Scientist: A tryptophan sits among the strands of our target, a HicA-like toxin, at a site that mixes hydrophobic and charged side chains. The binder is a nanobody, numbered sequentially rather than by an antibody scheme.

The target sequence is MARVKKFDLVELDKDGWFSAKVSGKFRGLVEKTGRSNYTLHLGKRDVTNFKTKKALETWLTEKWA

The starting nanobody is QVKLEESGGGSVQAGGSLRLSCAASGHGVRFLAMGWFRQVPGKEREGVARIIVGGDSTWYADSVRDRFTISQDNAKNTVYLQMNSLKLEDTAIYYCTLRALVLDPSLKVIRVWGQGTQVTVSS

The two are predicted to dock like this:
Amino acid sequence: MARVKKFDLVELDKDGWFSAKVSGKFRGLVEKTGRSNYTLHLGKRDVTNFKTKKALETWLTEKWA
Amino acid sequence: QVKLEESGGGSVQAGGSLRLSCAASGHGVRFLAMGWFRQVPGKEREGVARIIVGGDSTWYADSVRDRFTISQDNAKNTVYLQMNSLKLEDTAIYYCTLRALVLDPSLKVIRVWGQGTQVTVSS
């Protein structure tokens, strides 16, 4: 059965951009603008206004079970 | 293996317009974001505009907001920068750039730079 879901936010160029992965799979680009704003880019649809890294992690891991 | 083919640029009088184009090609990658940086010799390179490939999300530097428009043609993997109301301070080398996801077990996101194109605005 399943492995434990693992959320990784991999810093790209020290410019506030990250690659978000869940269990080793790429799930989107993330842009950190300021201390309390993470914008997730999913191609055609942006998902915005996560105030914390944890909120972003929770949303992604629930969506991409 | 990933290549960026830039076109456009050149010289124009202040108040004029130019359009830059950048086409991405390559195998084994997924294109994620494209855009432009610019650099004046002796200064740090600055971001100008970017667009999320296949989406509507755009970003612009404050210095170009409302004068420059970035757009894309997804069928051609090409982005365009329409540069209106050009000012002397827009003179720079403009570099197309791409973030791409490498489709192998690493799943790294890489950045690719174009060769750059000169934009010169004169009075």

How do they meet?

Colleague: The target's Trp17 lies against the binder's Arg50 and Ile52 in CDR2 and Arg99 in CDR3. Binder Leu32, Leu101 and Val109 cover target Phe26, while Arg99 and Arg111 pair with target Asp13 and Asp15. Every structure here, and every gain, loss or tie, is computed rather than measured.

Scientist: Is L32I+R50Y+R111H a favourable first step?

Colleague: No, it is predicted to be highly unfavourable. The changes alter a contact with target Phe26 and remove arginines that pair with target Glu31, Asp13 and Asp15. Lost charge may matter, but the variant cannot be placed reliably. The starting design remains our baseline, the best so far.

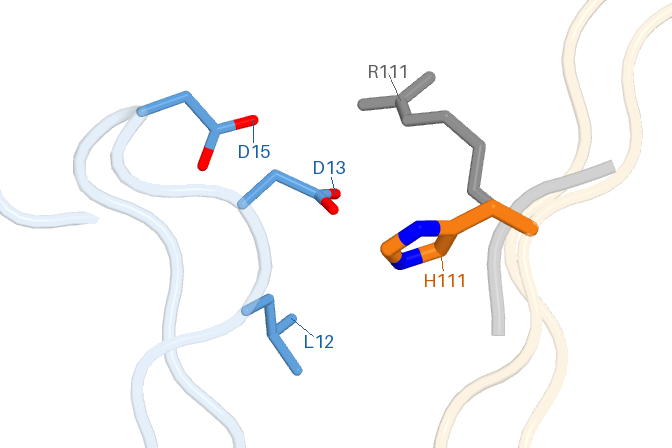
R111H is laid onto the earlier pose, with the old side chain gray, the new one orange, and target Leu12, Asp13 and Asp15 blue. Here and below, any dashes link polar atoms that lie close in one sampled model; only those that persist from model to model count as bonds in the text.

Scientist: What happens with I52Q+R99Y+V109F?

Colleague: Predicted binding decreases. Glutamine brings polarity where Ile52 meets target Trp17 and His41, tyrosine removes Arg99's charge, and phenylalanine adds bulk by target Leu12 and Phe26. With no dependable pose, the cause stays open.

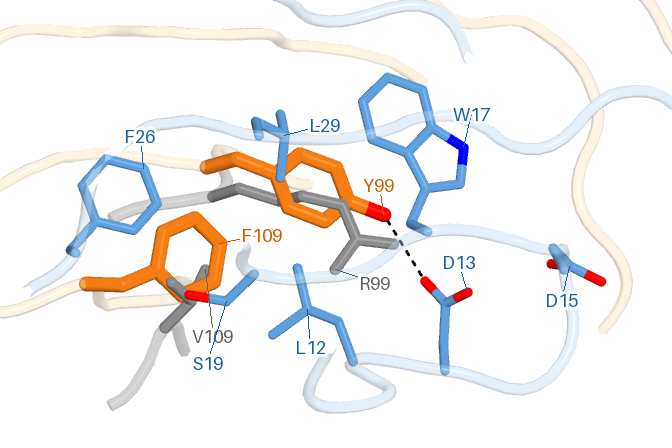
R99Y+V109F is shown with target residues including Leu12, Trp17 and Phe26.

Scientist: True or false: F31Y+S57N+A100Y+L107I binds about as well as the baseline?

Colleague: False; it is expected to bind worse. In the baseline, Ser57 hydrogen-bonds to target Asp46 and Leu107 makes a backbone hydrogen bond with target Lys21, while the other two positions lack steady contacts. The variant's own contacts are too uncertain to explain the drop.

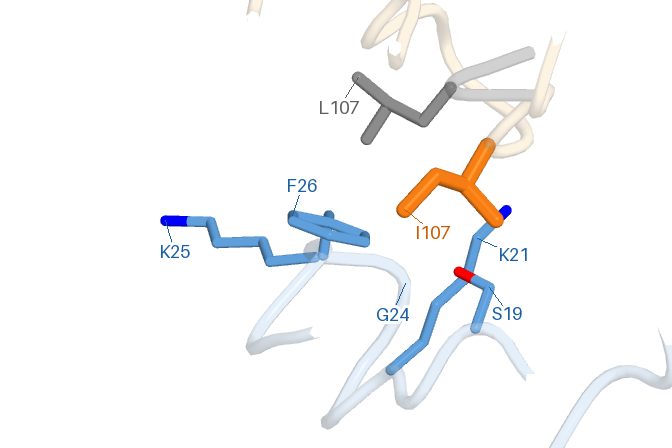
L107I is laid onto the earlier pose near target Lys21, Lys25 and Phe26.

Scientist: Does R99L+S106T+L107G make the binder less effective?

Colleague: No, far more effective by prediction, and it becomes the baseline. Leu99 gives up the salt bridges but keeps target Leu12 and Trp17 and adds Leu29. Thr106 retains a backbone hydrogen bond with target Lys21, which Gly107 only grazes. Binder Ile52 and Val109 also reach target Gly43 and Ser19, respectively. A nonpolar residue at 99 plausibly suits this hydrophobic patch, though the changes share the credit.

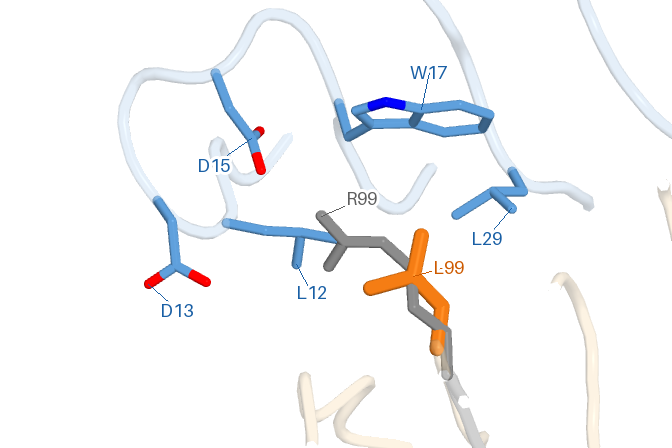
R99L is shown among target Leu12, Asp13, Asp15, Trp17 and Leu29.

Scientist: Assess whether F31L damages binding.

Colleague: It doesn't; modelled binding is stable. Neither side chain engages the target steadily, and the baseline keeps Phe31.

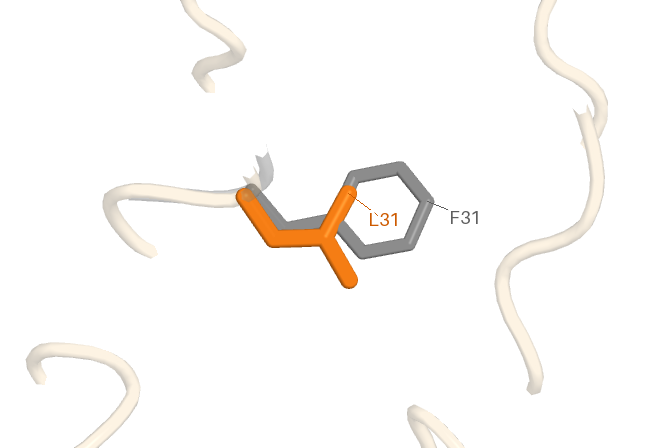
F31L is shown with no target residue close enough to draw.

Scientist: Could you say whether R30L+L32S+R50V+S57Y is favourable?

Colleague: It is strongly unfavourable in the prediction. Baseline Leu32 rests on target Phe26 and Leu29, and Arg50 lies against target Trp17 while pairing with Glu31. Shorter side chains could forfeit that, and tyrosine may not fit by target Asp46, but no trustworthy pose confirms either idea.

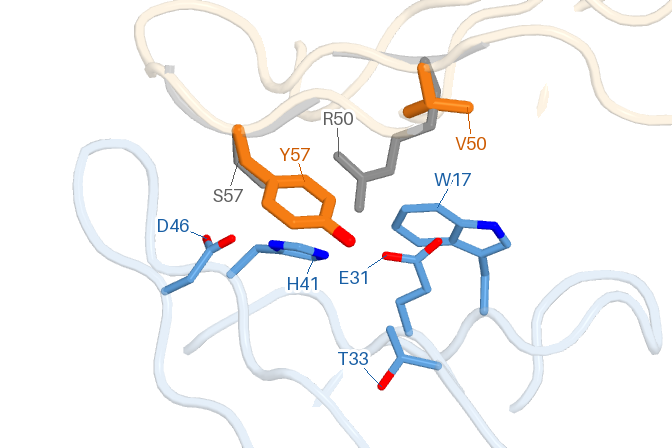
S57Y+R50V is laid onto the earlier pose near target Trp17, Glu31, His41 and Asp46.

Scientist: What does L99F+A100V+G107E+R111K do to binding?

Colleague: Predicted binding increases, making this the baseline. Phe99 offers a broader surface to the same hydrophobic patch, and Lys111 keeps the aspartate salt bridges while packing against target Asp13. Glu107 lies against target Phe26, hydrogen-bonds to its backbone, and makes a backbone bond with target Lys21 as Thr106 loses its own. Val100 has no steady contact, but the binder's framework residues Phe37 and Arg45 now reach target Asp15. No single change can be credited.

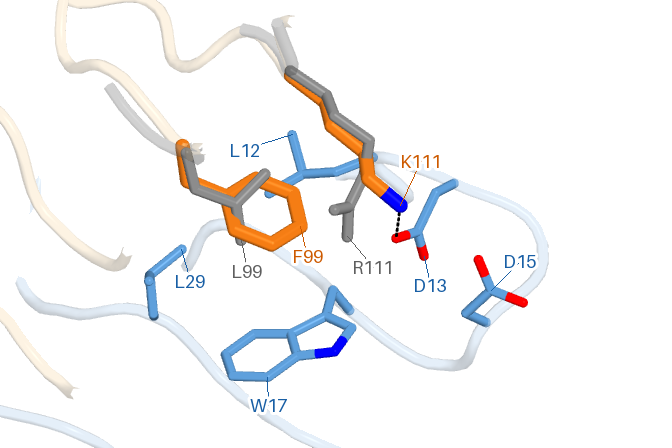
L99F+R111K is shown with target Leu12, Asp13, Asp15, Trp17 and Leu29.

Scientist: The V102L variant and the baseline bind about equally. True or false?

Colleague: False; the variant is predicted to bind better, and it is carried forward. Neither residue contacts the target steadily, yet Thr106 regains its backbone bond with target Lys21. The effect may be indirect, through the shape of CDR3.

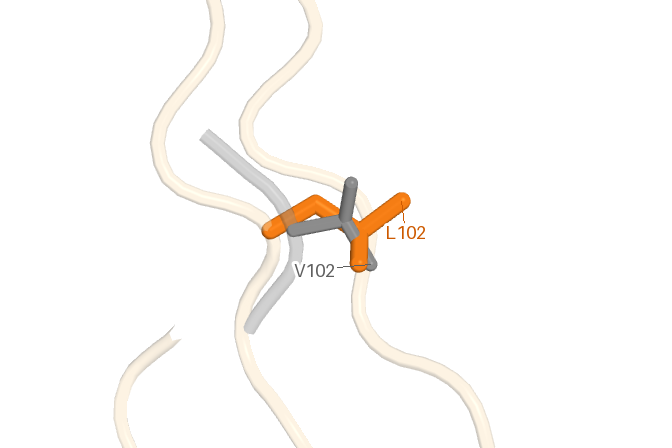
V102L is shown with no target residue within drawing range.

Scientist: Does G55T render the binder less effective?

Colleague: Yes, less effective in the model. Gly55 only brushes target Gly43 and Lys44. Threonine settles against Lys44, but binder Ile52 loses Gly43, suggesting that a side chain here displaces CDR2.

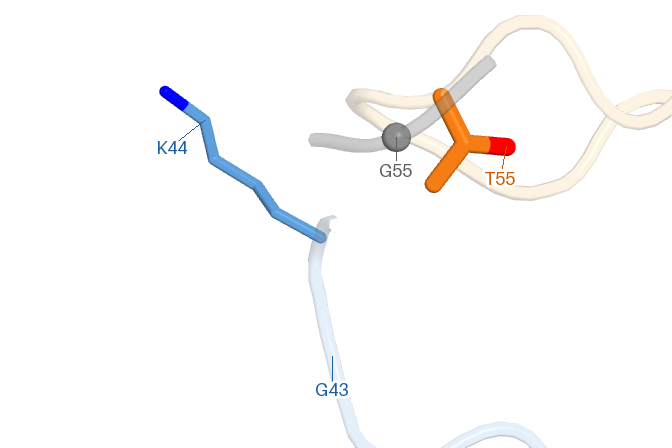
G55T is shown beside target Gly43 and Lys44.

Scientist: Does G55F damage binding?

Colleague: It does; predicted binding suffers badly. The ring contacts target Gly43 and Lys44, but Ile52 again loses Gly43, and Ser57 loses its bond to target Asp46. Both replacements suggest that this loop fits best with glycine, and that a new contact can cost better ones nearby.

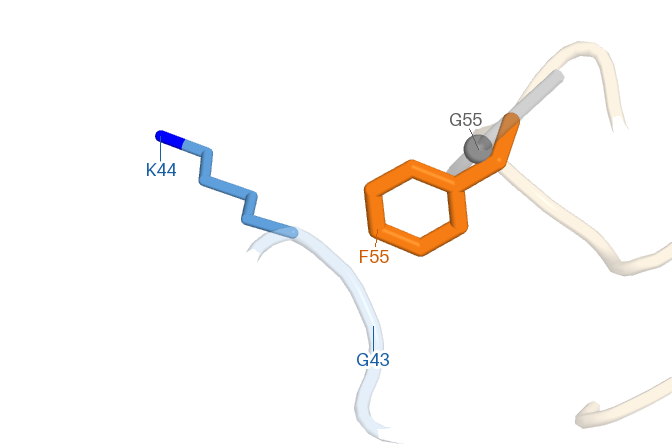
G55F is shown beside target Gly43 and Lys44.

Scientist: Is I52G+S57N+F99Y favourable?

Colleague: No, it is computed to be very unfavourable. Gly52 gives up isoleucine's packing against target Trp17, His41 and Gly43, and Asn57 touches target Asp46 without the hydrogen bond. Tyr99 keeps the hydrophobic patch and bonds to target Asp13, but this and extra packing by binder Ala33 and Arg50 apparently cannot compensate.

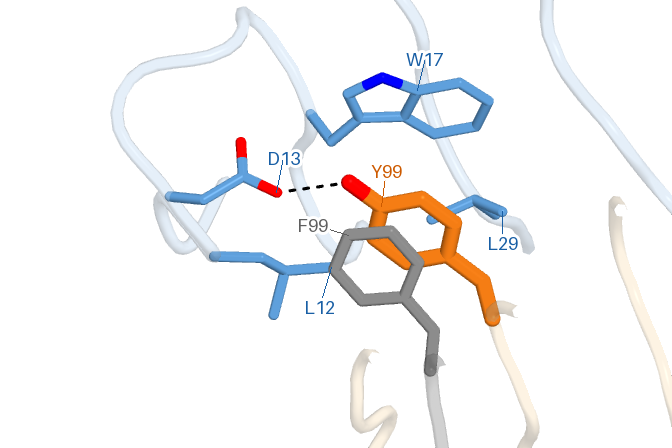
F99Y is shown with target Leu12, Asp13, Trp17 and Leu29.

Scientist: Suppose the step is F31Y+S57N+F99R. What happens?

Colleague: Modelled binding decreases sharply. Asn57 loses the bond to target Asp46, and Tyr31 stays uninvolved. Arg99 recovers its salt bridges, but binder Phe37 and Lys111 stop packing against target Asp15 and Asp13, respectively. Either loop could contribute.

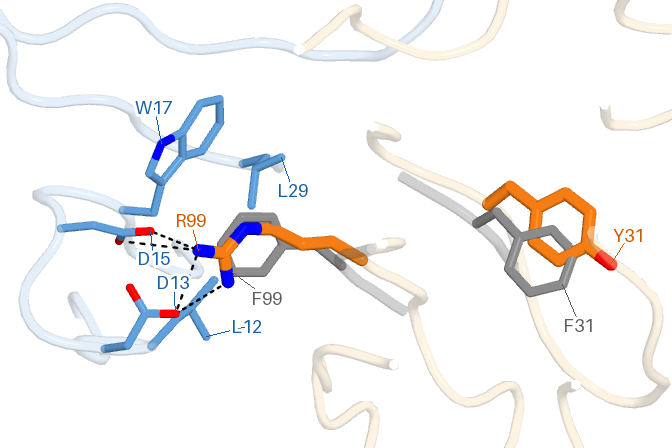
F99R+F31Y is shown with target Leu12, Asp13, Asp15, Trp17 and Leu29.

Scientist: True or false: T106N and the baseline bind about equally?

Colleague: True, according to the prediction. Both residues make the backbone hydrogen bond with target Lys21, as serine does, so the side chain seems to matter little. Thr106 stays.

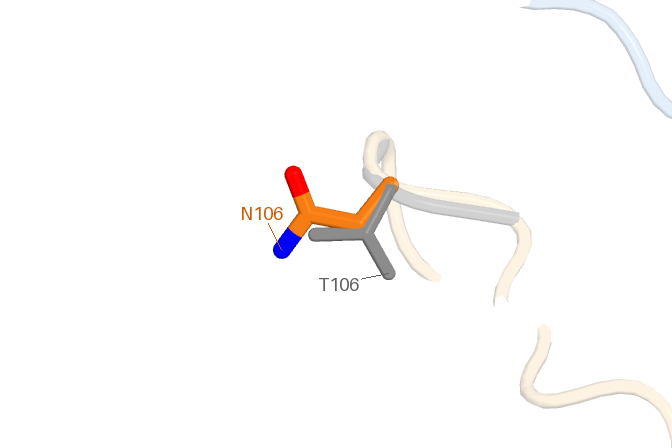
T106N is shown with no target residue near enough to draw.

Scientist: Does S57H+F99V+K108Q+K111V leave the binder less effective?

Colleague: Yes, it is expected to be less effective. Val99 no longer reaches target Leu12, and Val111 touches that leucine but cannot pair with the aspartates. His57 trades target Asp46 for Glu31 and His41, while position 108 has no steady contact either way. Lost packing and lost charge are both plausible causes.

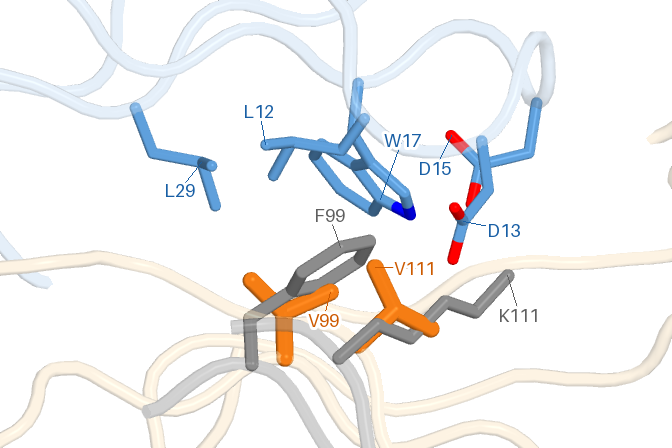
F99V+K111V is shown with target Leu12, Asp13, Asp15, Trp17 and Leu29.

Scientist: Assess whether F99R alone damages binding.

Colleague: It does; computed binding suffers. Arginine pairs with target Asp13 but loses Leu12, and binder Phe37 and Lys111 lose their packing against the aspartates. This step isolates position 99 and suggests that a hydrophobic ring is worth more there than a salt bridge.

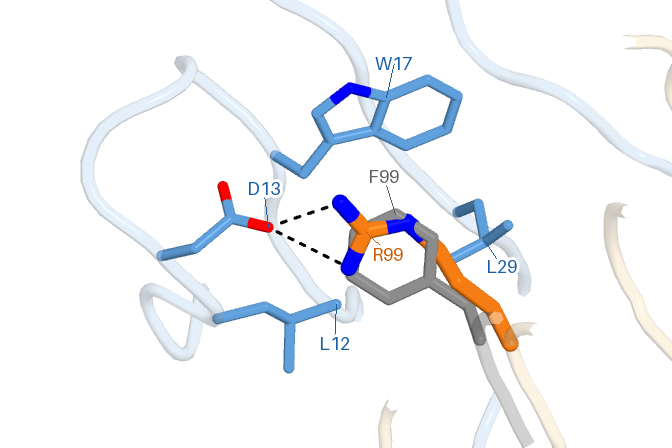
F99R is shown with target Leu12, Asp13, Trp17 and Leu29.

Scientist: Would F31Y+V53T+F99L+K111R be favourable?

Colleague: No, the prediction is unfavourable. Leu99 meets the same residues as phenylalanine with less surface, and Arg111 pairs with target Asp13 but not Asp15. Contacts at binder positions 31 and 53 are unchanged, so the CDR3 changes look the likelier cause.

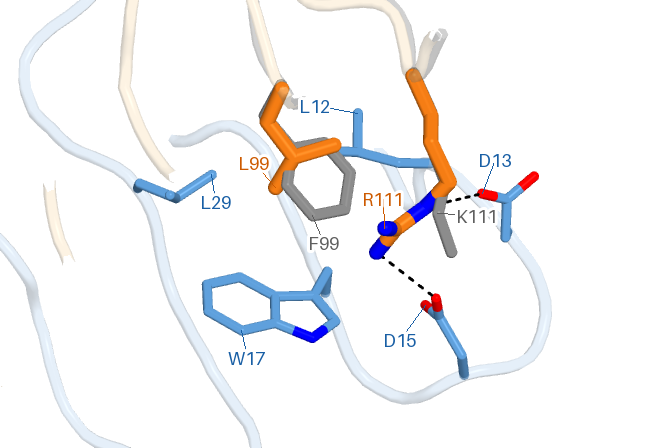
F99L+K111R is shown with target Leu12, Asp13, Asp15, Trp17 and Leu29.

Scientist: What happens on introducing I52T+F99V+K111D?

Colleague: Predicted binding decreases steeply. Side chains that meet target Trp17 shrink, and Asp111 puts negative charge where lysine pairs with the target's aspartates. Repulsion is a reasonable guess, though the variant has no reliable pose.

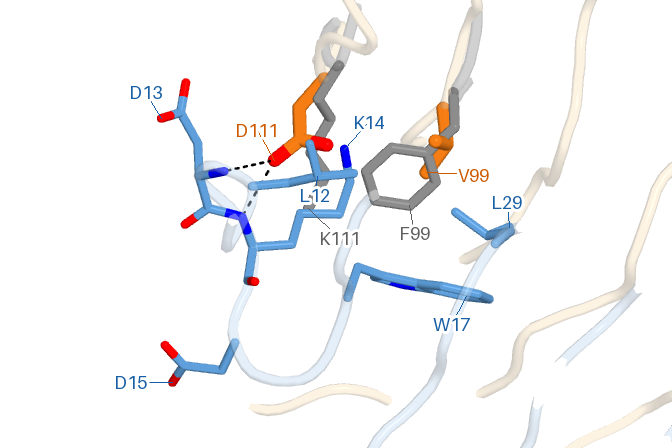
F99V+K111D is shown with target residues including Asp13, Asp15 and Trp17.

Scientist: A33L+V53I+F99L+K111R binds about as well as the baseline. True or false?

Colleague: False; it binds worse in the model. Leu33 gains packing against target Trp17 and Leu29, but Ile52 loses Trp17, perhaps through crowding, and Ile53 no longer brushes target Gly43. Leu99 keeps its patch, while Arg111 again misses target Asp15, so Leu33 cannot be blamed alone.

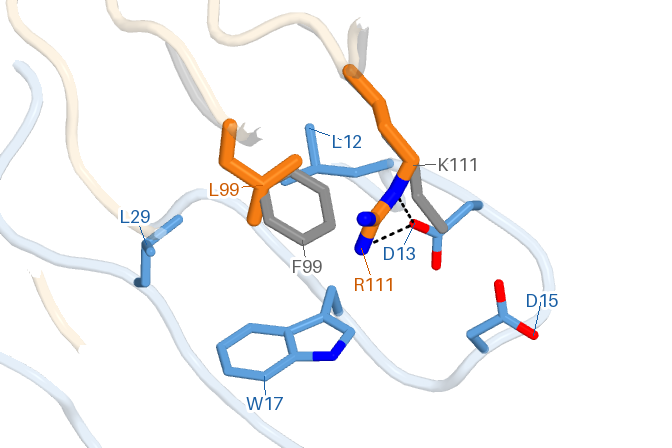
F99L+K111R is shown among target Leu12, Asp13, Asp15, Trp17 and Leu29.

Scientist: Which design is best overall?

Colleague: The baseline reached with V102L, which carries R99F+A100V+V102L+S106T+L107E+R111K. It is predicted to bind far better than the start, with a confidently modelled interface.

Its sequence is QVKLEESGGGSVQAGGSLRLSCAASGHGVRFLAMGWFRQVPGKEREGVARIIVGGDSTWYADSVRDRFTISQDNAKNTVYLQMNSLKLEDTAIYYCTLFVLLLDPTEKVIKVWGQGTQVTVSS

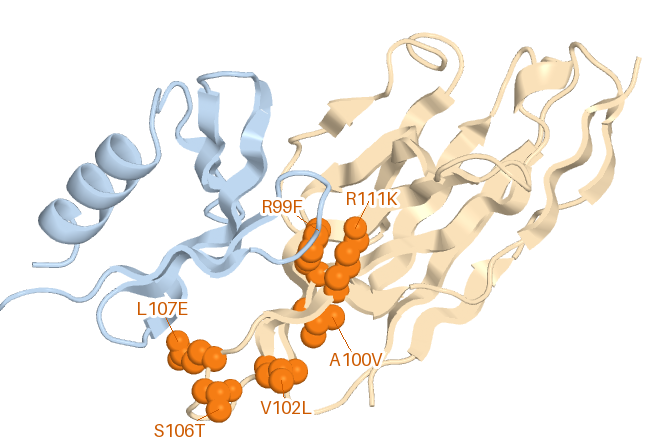
The whole final complex is shown with the target pale blue, the binder pale orange and the changed side chains as orange spheres.

Scientist: So what does this target want from a binder?

Colleague: The predictions favour a large hydrophobic residue at binder position 99, phenylalanine among those tried, against target Leu12, Trp17 and Leu29. Positive charge seems better placed at 111, facing target Asp13 and Asp15, and at 50, facing target Glu31. The favoured design surrounds target Phe26 with nonpolar Leu32, Leu101 and Val109, with Glu107 bonding to its backbone. It also keeps hydrophobic Ile52 on target Trp17 and small, polar Ser57 by target Asp46. Most of these preferences rest on contacts and grouped changes, whereas single changes support Phe99, Gly55 and the indirectly acting Leu102.

The predictions disfavour a side chain at binder position 55 and arginine at 99. Less certainly, they argue against shrinking the residues at 32, 50 or 52, enlarging Ser57, or giving up the positive charge at 111.